User: How can a binder grip a surface where nonpolar side chains, polar groups and exposed backbone lie side by side? The target is phosphoglycerate mutase from Alteromonadaceae, and the binder is a nanobody.

Target sequence: MSIYLIRHGQTNGNRDRILQTPDTPLSNLGHQQAKQLAQAFQDISVENIICSDYIRTQQTAAPLHAIQQSSFSLQPLLRERSFGDLRGKAYADIDADIFDESYAPPNGETQHQFIERVNLVWKFVLETYKNMQGSLVVMTHGLVLRELIKQHLIVDDAMSPLSDFQNTCITQVNGTDKKTILRFCDARHLNKESTAGGAV

Starting nanobody: QLQLVESGGGLVQAGGSLRLSCTASGSAIFMGWFRQGPGKEREFVASILVAGGDTYYADSVKGRFTISRDNAKNTLYLQMNSLKSEDTAVYYCAADVGIRRRREYDHWGKGTRVTVSS

Folding the sequences together gives this model.
Amino acid sequence: MSIYLIRHGQTNGNRDRILQTPDTPLSNLGHQQAKQLAQAFQDISVENIICSDYIRTQQTAAPLHAIQQSSFSLQPLLRERSFGDLRGKAYADIDADIFDESYAPPNGETQHQFIERVNLVWKFVLETYKNMQGSLVVMTHGLVLRELIKQHLIVDDAMSPLSDFQNTCITQVNGTDKKTILRFCDARHLNKESTAGGAV
Amino acid sequence: QLQLVESGGGLVQAGGSLRLSCTASGSAIFMGWFRQGPGKEREFVASILVAGGDTYYADSVKGRFTISRDNAKNTLYLQMNSLKSEDTAVYYCAADVGIRRRREYDHWGKGTRVTVSS
Repeated sequence: MSIYLIRHGQTNGNRDRILQTPDTPLSNLGHQQAKQLAQAFQDISVENIICSDYIRTQQTAAPLHAIQQSSFSLQPLLRERSFGDLRGKAYADIDADIFDESYAPPNGETQHQFIERVNLVWKFVLETYKNMQGSLVVMTHGLVLRELIKQHLIVDDAMSPLSDFQNTCITQVNGTDKKTILRFCDARHLNKESTAGGAV
Repeated sequence: QLQLVESGGGLVQAGGSLRLSCTASGSAIFMGWFRQGPGKEREFVASILVAGGDTYYADSVKGRFTISRDNAKNTLYLQMNSLKSEDTAVYYCAADVGIRRRREYDHWGKGTRVTVSS
């Protein structure tokens, strides 16, 4: 049994390089990716899904939930880093490096606030997992995954830099030690036409 | 506690249609229909993701059944067309609100019986 960390499927915001809002839904490609993700788990029993409450993460998890009948819960602590007033703007229209560690988005989260939230949610995930008998899926967002992996997981030199996470990519964490990565950012369930990455 | 009340079951001729309703007393993440035929295990029929309206179907009912929801009335529907004798079952409305620890929807109605005669 394992913990599976998954980035949501493609949205039009990802495709069009627009900072997403809580209501940004999956693109048509994102829905295809979600179905392919569910198929990748056909031989893996999923007991529980903890999902960010944004619509795009719910839509990504829903085909898996329909096939597996897993327990399902919404966890606001899994939300993407809040960029506050910048949400809904195209990246080209933003006159700031929003990924700089010192950048504080108006009415959003500083880097430090975001890290603290990610640390809290990882503690919640581990507490949920210890009471389980099977595998856990954590459905979340790109920056959350980057921070979880950086702060809490063992990354060896053979792994790629902590860079782009393809939509629906799967990171499998060893369920015994909860630190070792067994699969890193795996997107082999996607075909060439459905492969996508890019903006947060 | 979320309450689910099904209605619309009955006797219907093969090839006929029937519409089931389920009124919910609160909100859910997923709502769905399950059924249990004579001597069989309860099985999934259809579900809807409440927040986006996306729908999912068992292969045995695709193209014949349509799940839908009226947000204003907080009512779930199952339109059943081209009914077959194999569709004879007790139909259960279910809601997943995200509180249970096992593979089951959290809340279940009492069921409504559908009998398809040949």

Expert: It has to fit the shape while compensating any polar group it strips of water. This site spans helical residues, a short loop and a strand. All structures and binding effects here come from computation rather than experiment. Residues are numbered sequentially along each chain, not by an antibody scheme.

User: In the first trial, does swapping the binder's glutamate 104 to serine do anything to binding at all?

Expert: Yes, it greatly strengthens predicted binding. Glu104 only grazes the target's Gln69, whereas Ser104 settles against target His65 and Gln69 and hydrogen bonds with the Gln69 backbone. A smaller residue probably lets the chains approach more closely. Although binder Arg103 loses its hydrogen bonds to target Ser45 and Val46, this becomes the working design.

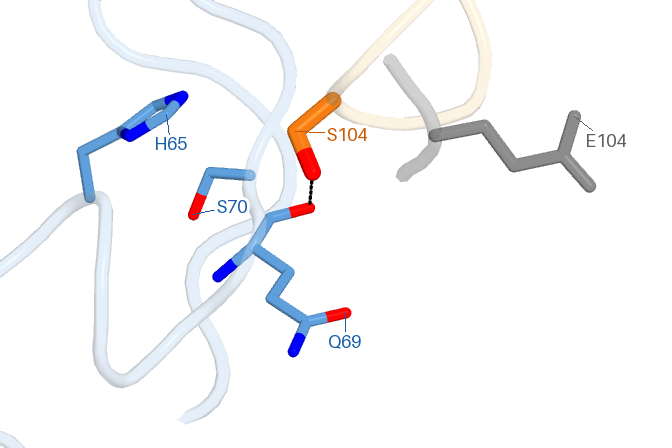
Glutamate 104 to serine, with the old side chain gray, the new one orange, and target His65, Gln69 and Ser70 blue. Only one of the repeated predictions is pictured each time, with dashes for its possible hydrogen bonds; the text counts only contacts that most of the models share.

User: With tyrosine 56 to phenylalanine, is binding tightened or loosened?

Expert: Tightened, by the look of the prediction. Either ring covers Ala62, Pro63 and Ala66 on a target helix, a nonpolar patch that may suit a ring without a hydroxyl at its tip. Binder Leu49 also gains contact with target Ala62, and binder Asp54 a hydrogen bond to target His31. The swap is kept.

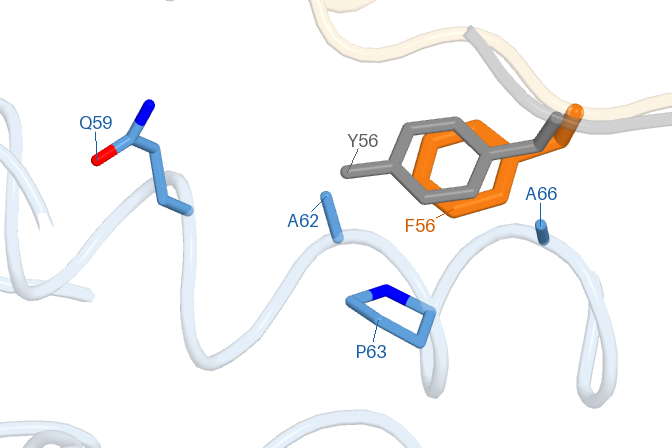
Tyrosine 56 to phenylalanine, beside target Ala62, Pro63 and Ala66.

User: What does leucine 49 to asparagine do to binding?

Expert: It weakens predicted binding sharply. Leu49 rests against target Gln58, Gln59 and Ala62, while the variant cannot be placed reliably. A short polar amide is presumably a poor substitute for that hydrocarbon surface, and leucine stays.

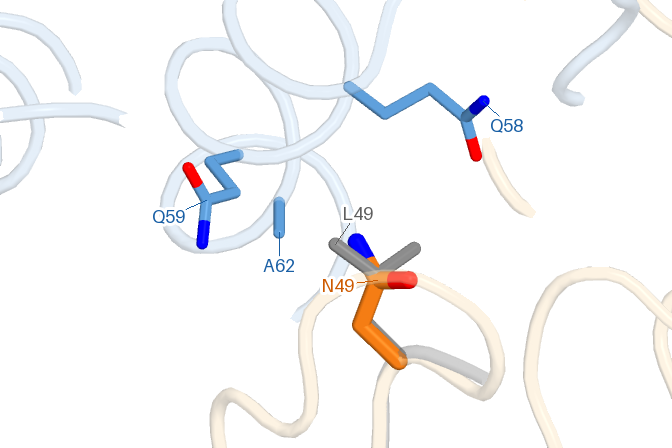
Leucine 49 to asparagine, laid onto the earlier pose near target Gln58, Gln59 and Ala62.

User: Would the arginine 100 to glutamine variant be a stronger or a weaker candidate?

Expert: Neither; it seems equivalent in the model. Arg100 skims target Ser73 and Thr128, and Gln100 merely brushes Ser71, so there appears to be little to lose. The working design is unchanged.

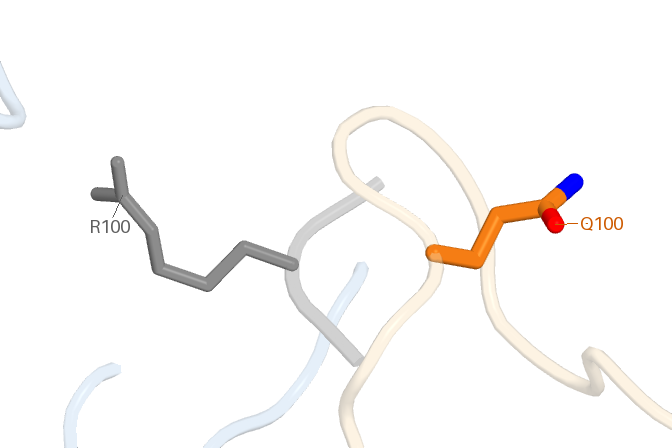
Arginine 100 to glutamine, with the old binder laid onto the new pose.

User: Does pairing aspartate 96 to leucine with arginine 100 to serine do anything to binding?

Expert: Yes, it is predicted to strengthen it. Asp96 hydrogen bonds to target His65, whereas Leu96 lies against both His65 and Phe72. Position 100 stays peripheral, with serine just reaching target Ser71. Binder Ser104 trades its packing against His65 for a hydrogen bond and loses its backbone pairing with target Gln69, while binder Leu49 leaves target Ala62.

Replacing a charge with hydrocarbon beside those rings plausibly helps, but this trial cannot divide the credit. Both swaps enter the working design.

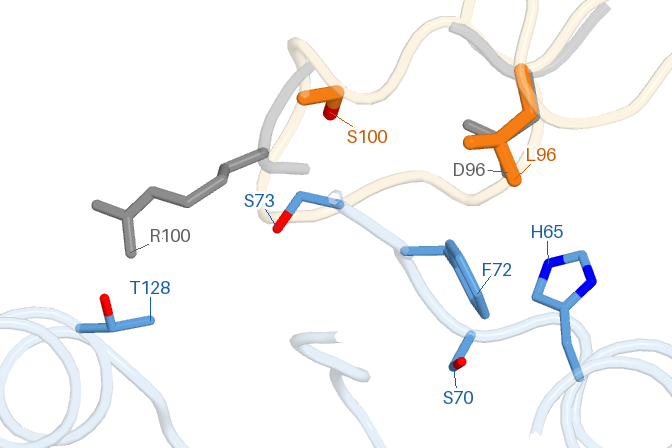
Aspartate 96 to leucine and arginine 100 to serine, with target His65, Phe72, Ser73 and Thr128.

User: With aspartate 54 to leucine and phenylalanine 56 to tryptophan, is binding tightened or loosened?

Expert: Loosened a great deal, the model suggests. Leu54 touches target His31 but lacks the aspartate's hydrogen bonds to His31 and Gln59. Trp56 covers the same patch as Phe56. Farther off, binder Ser104 and Tyr105 lose their packing against target Gln69 and His65, respectively. The added bulk may shift the binder, though neither swap can be blamed alone. Both are dropped.

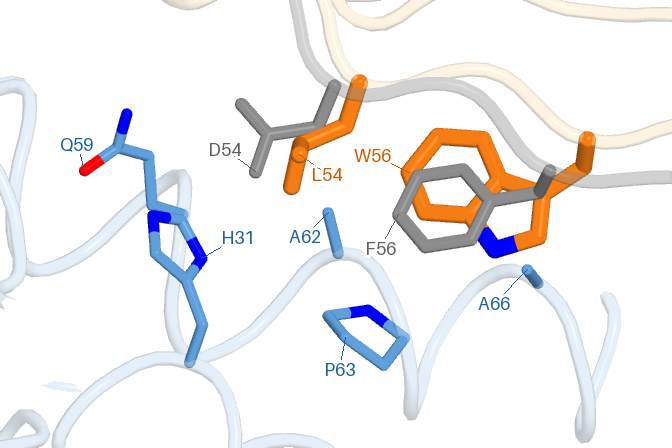
Aspartate 54 to leucine and phenylalanine 56 to tryptophan, with target His31, Gln59, Ala62, Pro63 and Ala66.

User: What does phenylalanine 30 to glutamine do to binding?

Expert: It severely weakens computed binding. Phe30 nestles among target Ala62, His65 and Phe72, bridging helix and strand. The variant has no dependable bound arrangement, probably because a flexible amide cannot replace a broad nonpolar ring. Phe30 stays.

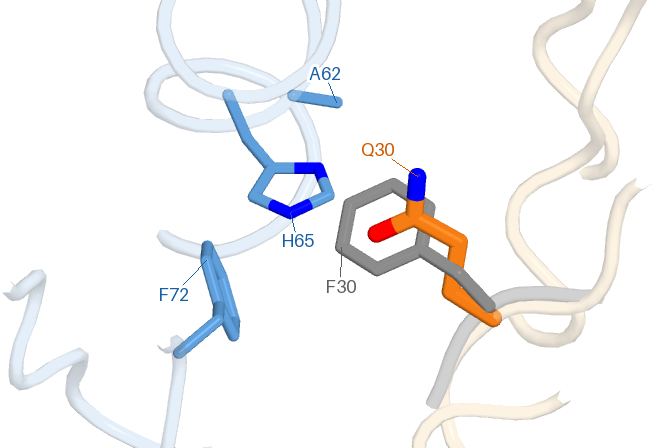
Phenylalanine 30 to glutamine, laid onto the earlier pose near target Ala62, His65 and Phe72.

User: Would leucine 49 to valine make a stronger or a weaker candidate?

Expert: Much weaker, it seems from the prediction. Leu49 meets target Gln58 and Gln59, but with valine the binder's placement is uncertain. Valine is shorter and branches nearer the backbone, so this position seems to need leucine's reach or shape as well as its nonpolar character. Leucine is retained.

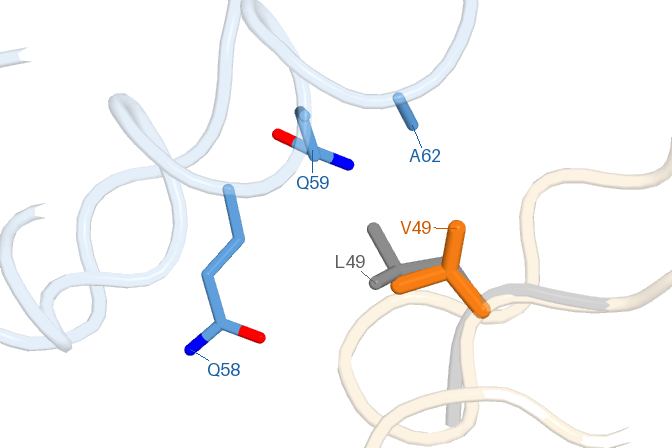
Leucine 49 to valine, laid onto the earlier pose near target Gln58, Gln59 and Ala62.

User: Does leucine 96 to lysine affect binding at all?

Expert: Yes, it is expected to weaken it greatly. Lys96 still lies along target Phe72 and hydrogen bonds to Ser71, but gives up leucine's contact with His65. Binder Ser104 also loses its bond to that histidine. New contacts from binder Leu49 to target Ala62 and from the Ser100 backbone to target Ser71 do not compensate. Taken with the aspartate result, this suggests that charge of either sign is costly here. Leu96 remains.

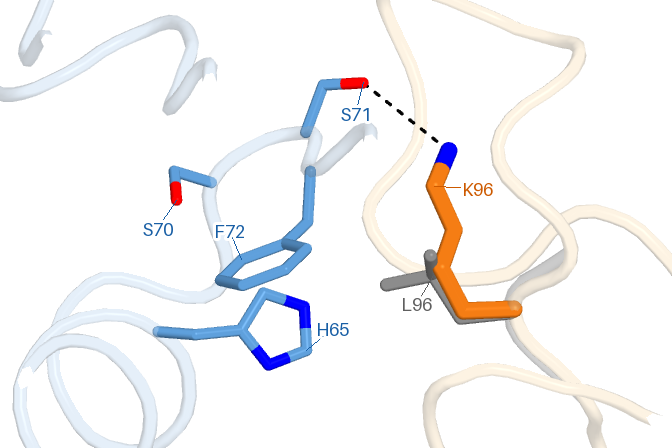
Leucine 96 to lysine, with target His65, Ser71 and Phe72.

User: With isoleucine 29 to glutamine, is binding tightened or loosened?

Expert: Loosened drastically, going by the model. Ile29 leans on Phe72 and Leu74 of the target strand, and the variant finds no convincing way to sit. Those side chains offer an amide no hydrogen bond partner, a likely reason for the loss. The swap is discarded.

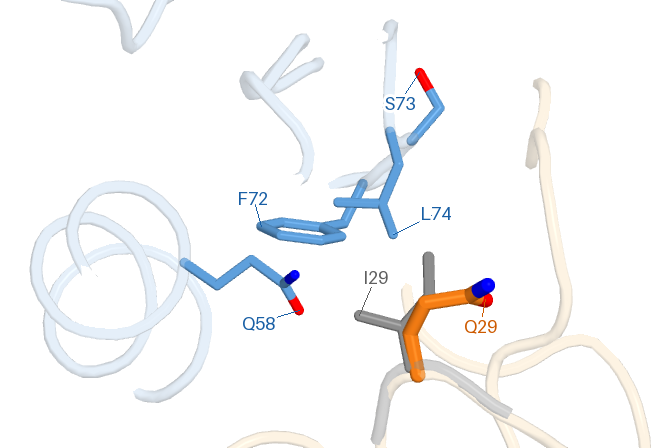
Isoleucine 29 to glutamine, with target Gln58, Phe72, Ser73 and Leu74.

User: What does phenylalanine 30 to tyrosine do to binding?

Expert: It weakens modelled binding by a wide margin. Phe30 fits against target Ala62, His65 and Phe72, yet an added hydroxyl leaves no trustworthy structure to inspect. The hydroxyl may lack room or be buried without a partner. An aromatic ring alone is apparently not enough, and phenylalanine stays.

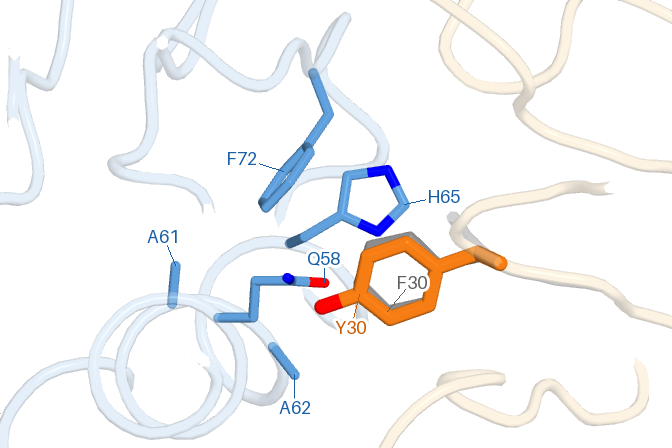
Phenylalanine 30 to tyrosine, laid onto the earlier pose near target Ala61, Ala62, His65 and Phe72.

User: Would the arginine 101 to isoleucine variant be a stronger or a weaker candidate?

Expert: Neither; the two are predicted to be comparable. Both residues hydrogen bond to target Ser71 through their backbone, which needs no particular side chain. Ile101 adds contact with target Asn131 to no evident benefit, so the working design keeps arginine.

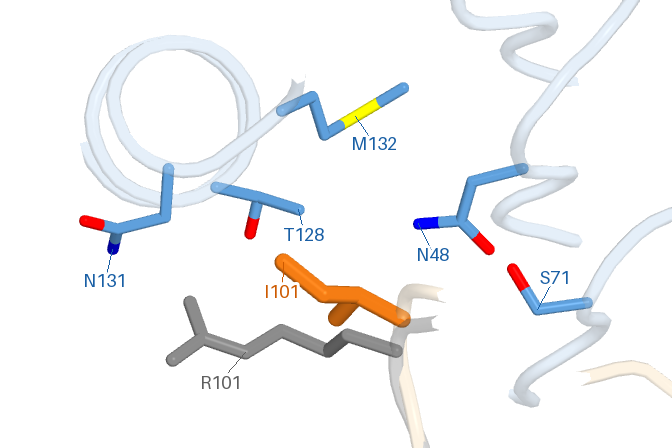
Arginine 101 to isoleucine, with target Ser71, Thr128 and Asn131.

User: Does arginine 101 to tyrosine do anything to binding?

Expert: Not really, it is computed to be neutral. Tyr101 loses the backbone bond to target Ser71 and makes no lasting contact in its place, which suggests that this bond contributes little. The swap is not adopted.

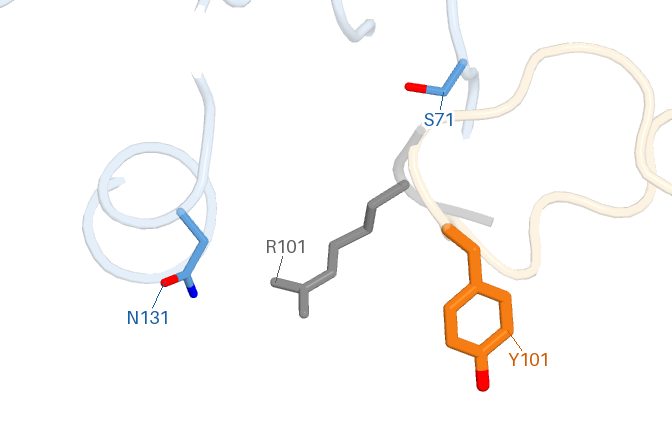
Arginine 101 to tyrosine, with target Ser71 and Asn131.

User: With serine 104 to glycine, is binding tightened or loosened?

Expert: Seemingly neither, in the prediction. Ser104 touches target Gln69 and hydrogen bonds to His65 and the Ser70 backbone. Gly104 instead pairs backbone to backbone with Gln69 and Ser70. Binder Arg103 regains its bonds to target Ser45 and Val46, and binder Leu49 returns to target Ala62. These gains may balance the missing hydroxyl. Serine stays.

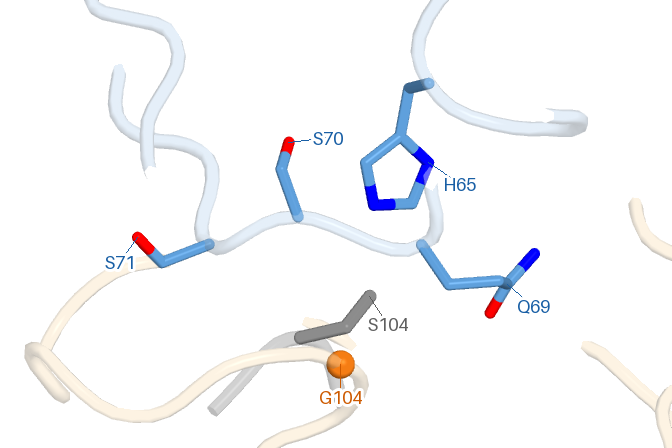
Serine 104 to glycine, with target His65, Gln69 and Ser70.

User: What do aspartate 54 to valine and phenylalanine 56 to serine do together?

Expert: Nothing notable; predicted binding holds steady. Asp54's hydrogen bonds to target His31 and Gln59 disappear, and Ser56 hardly reaches the patch that Phe56 covers. However, Val54 now sits against target Gln59, Ala62 and Pro63, binder Leu49 reaches Ala62, and the backbone of binder Gly52 bonds to Gln59. Valine may take over part of the ring's job, though the trial isolates neither swap. The pair is not carried forward.

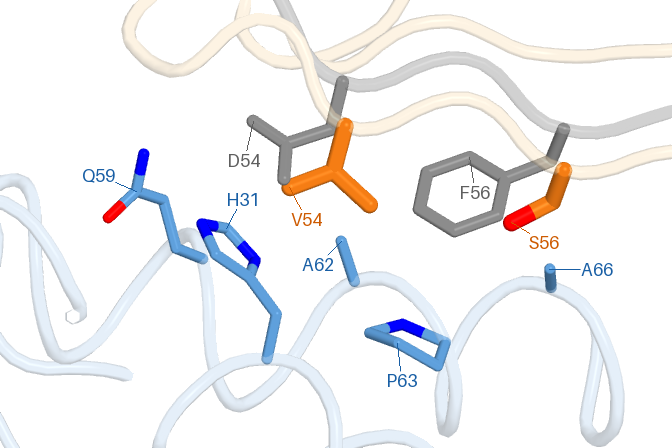
Aspartate 54 to valine and phenylalanine 56 to serine, with target His31, Gln59, Ala62, Pro63 and Ala66.

User: Would serine 104 to histidine make a stronger or a weaker candidate?

Expert: Weaker, according to the model. His104 presses against target Gln69 and Ser70 and bonds to the Gln69 backbone, but lacks serine's bonds to target His65 and Ser70. Since glycine is tolerated and glutamate fares poorly, size is the likeliest explanation. Ser104 is retained.

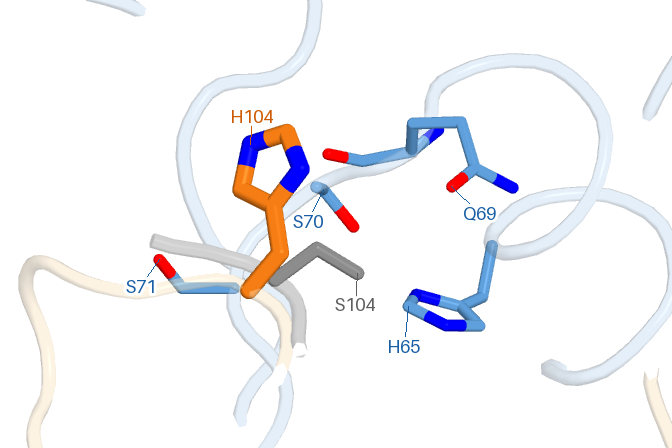
Serine 104 to histidine, with target His65, Gln69 and Ser70.

User: Does arginine 103 to threonine change binding at all?

Expert: Not really, the predicted effect is neutral. In the working design Arg103 only brushes target Ser71, and Thr103 does the same, so its length and charge seem dispensable here. Arginine stays.

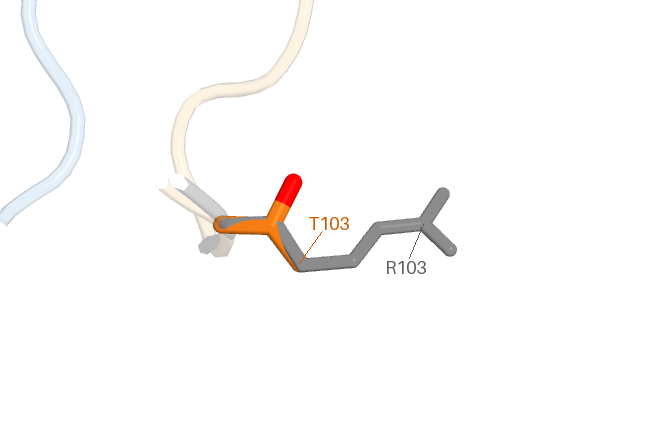
Arginine 103 to threonine, with no target residue near enough to draw.

User: With serine 100 to aspartate, is binding tightened or loosened?

Expert: Neither, as far as the computation shows. Both residues make only glancing contact with target Ser71, and the new charge probably remains in water. The working design stands.

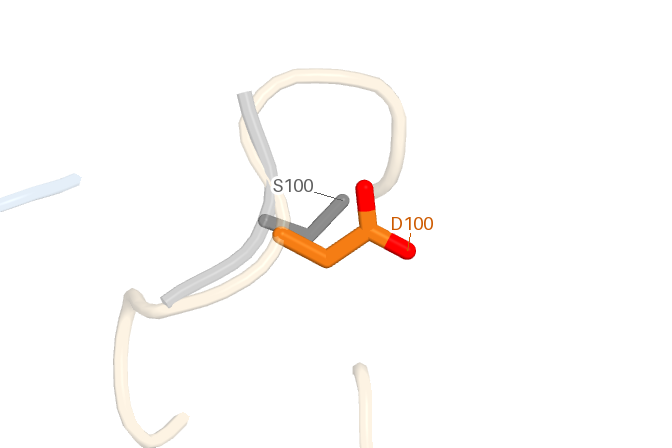
Serine 100 to aspartate, with no target residue near enough to draw.

User: Which design comes out best overall?

Expert: The one from the fifth trial, which is predicted to bind far better than the start and has a confidently modelled interface. It carries tyrosine 56 to phenylalanine, aspartate 96 to leucine, arginine 100 to serine and glutamate 104 to serine.

Final nanobody: QLQLVESGGGLVQAGGSLRLSCTASGSAIFMGWFRQGPGKEREFVASILVAGGDTFYADSVKGRFTISRDNAKNTLYLQMNSLKSEDTAVYYCAALVGISRRRSYDHWGKGTRVTVSS

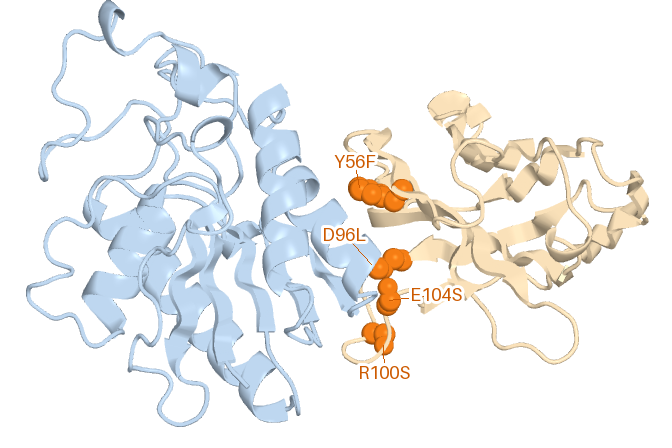
The whole final complex, with the target pale blue, the binder pale orange, and side chains that differ from the start as orange spheres.

User: So what does this target want from a binder?

Expert: The predictions favor closely fitted nonpolar side chains across its helix and strand. Binder Ile29 covers target Phe72 and Leu74, binder Phe30 and Leu96 meet target His65 and Phe72, and binder Leu49 reaches target Gln58 and Gln59. Over the target's Ala62, Pro63 and Ala66, they prefer Phe56 to tyrosine, with binder Asp54 hydrogen bonding nearby, although Val54 with Ser56 does about as well. At binder position 104 they favor a small residue, serine or glycine, that can approach the target loop's backbone.

Binder positions 100, 101 and 103 tolerate the swaps tried. The predictions argue against polar amides at 29, 30 and 49, tyrosine at 30, valine at 49, charge at 96, bulk at 104, and leucine at 54 combined with tryptophan at 56.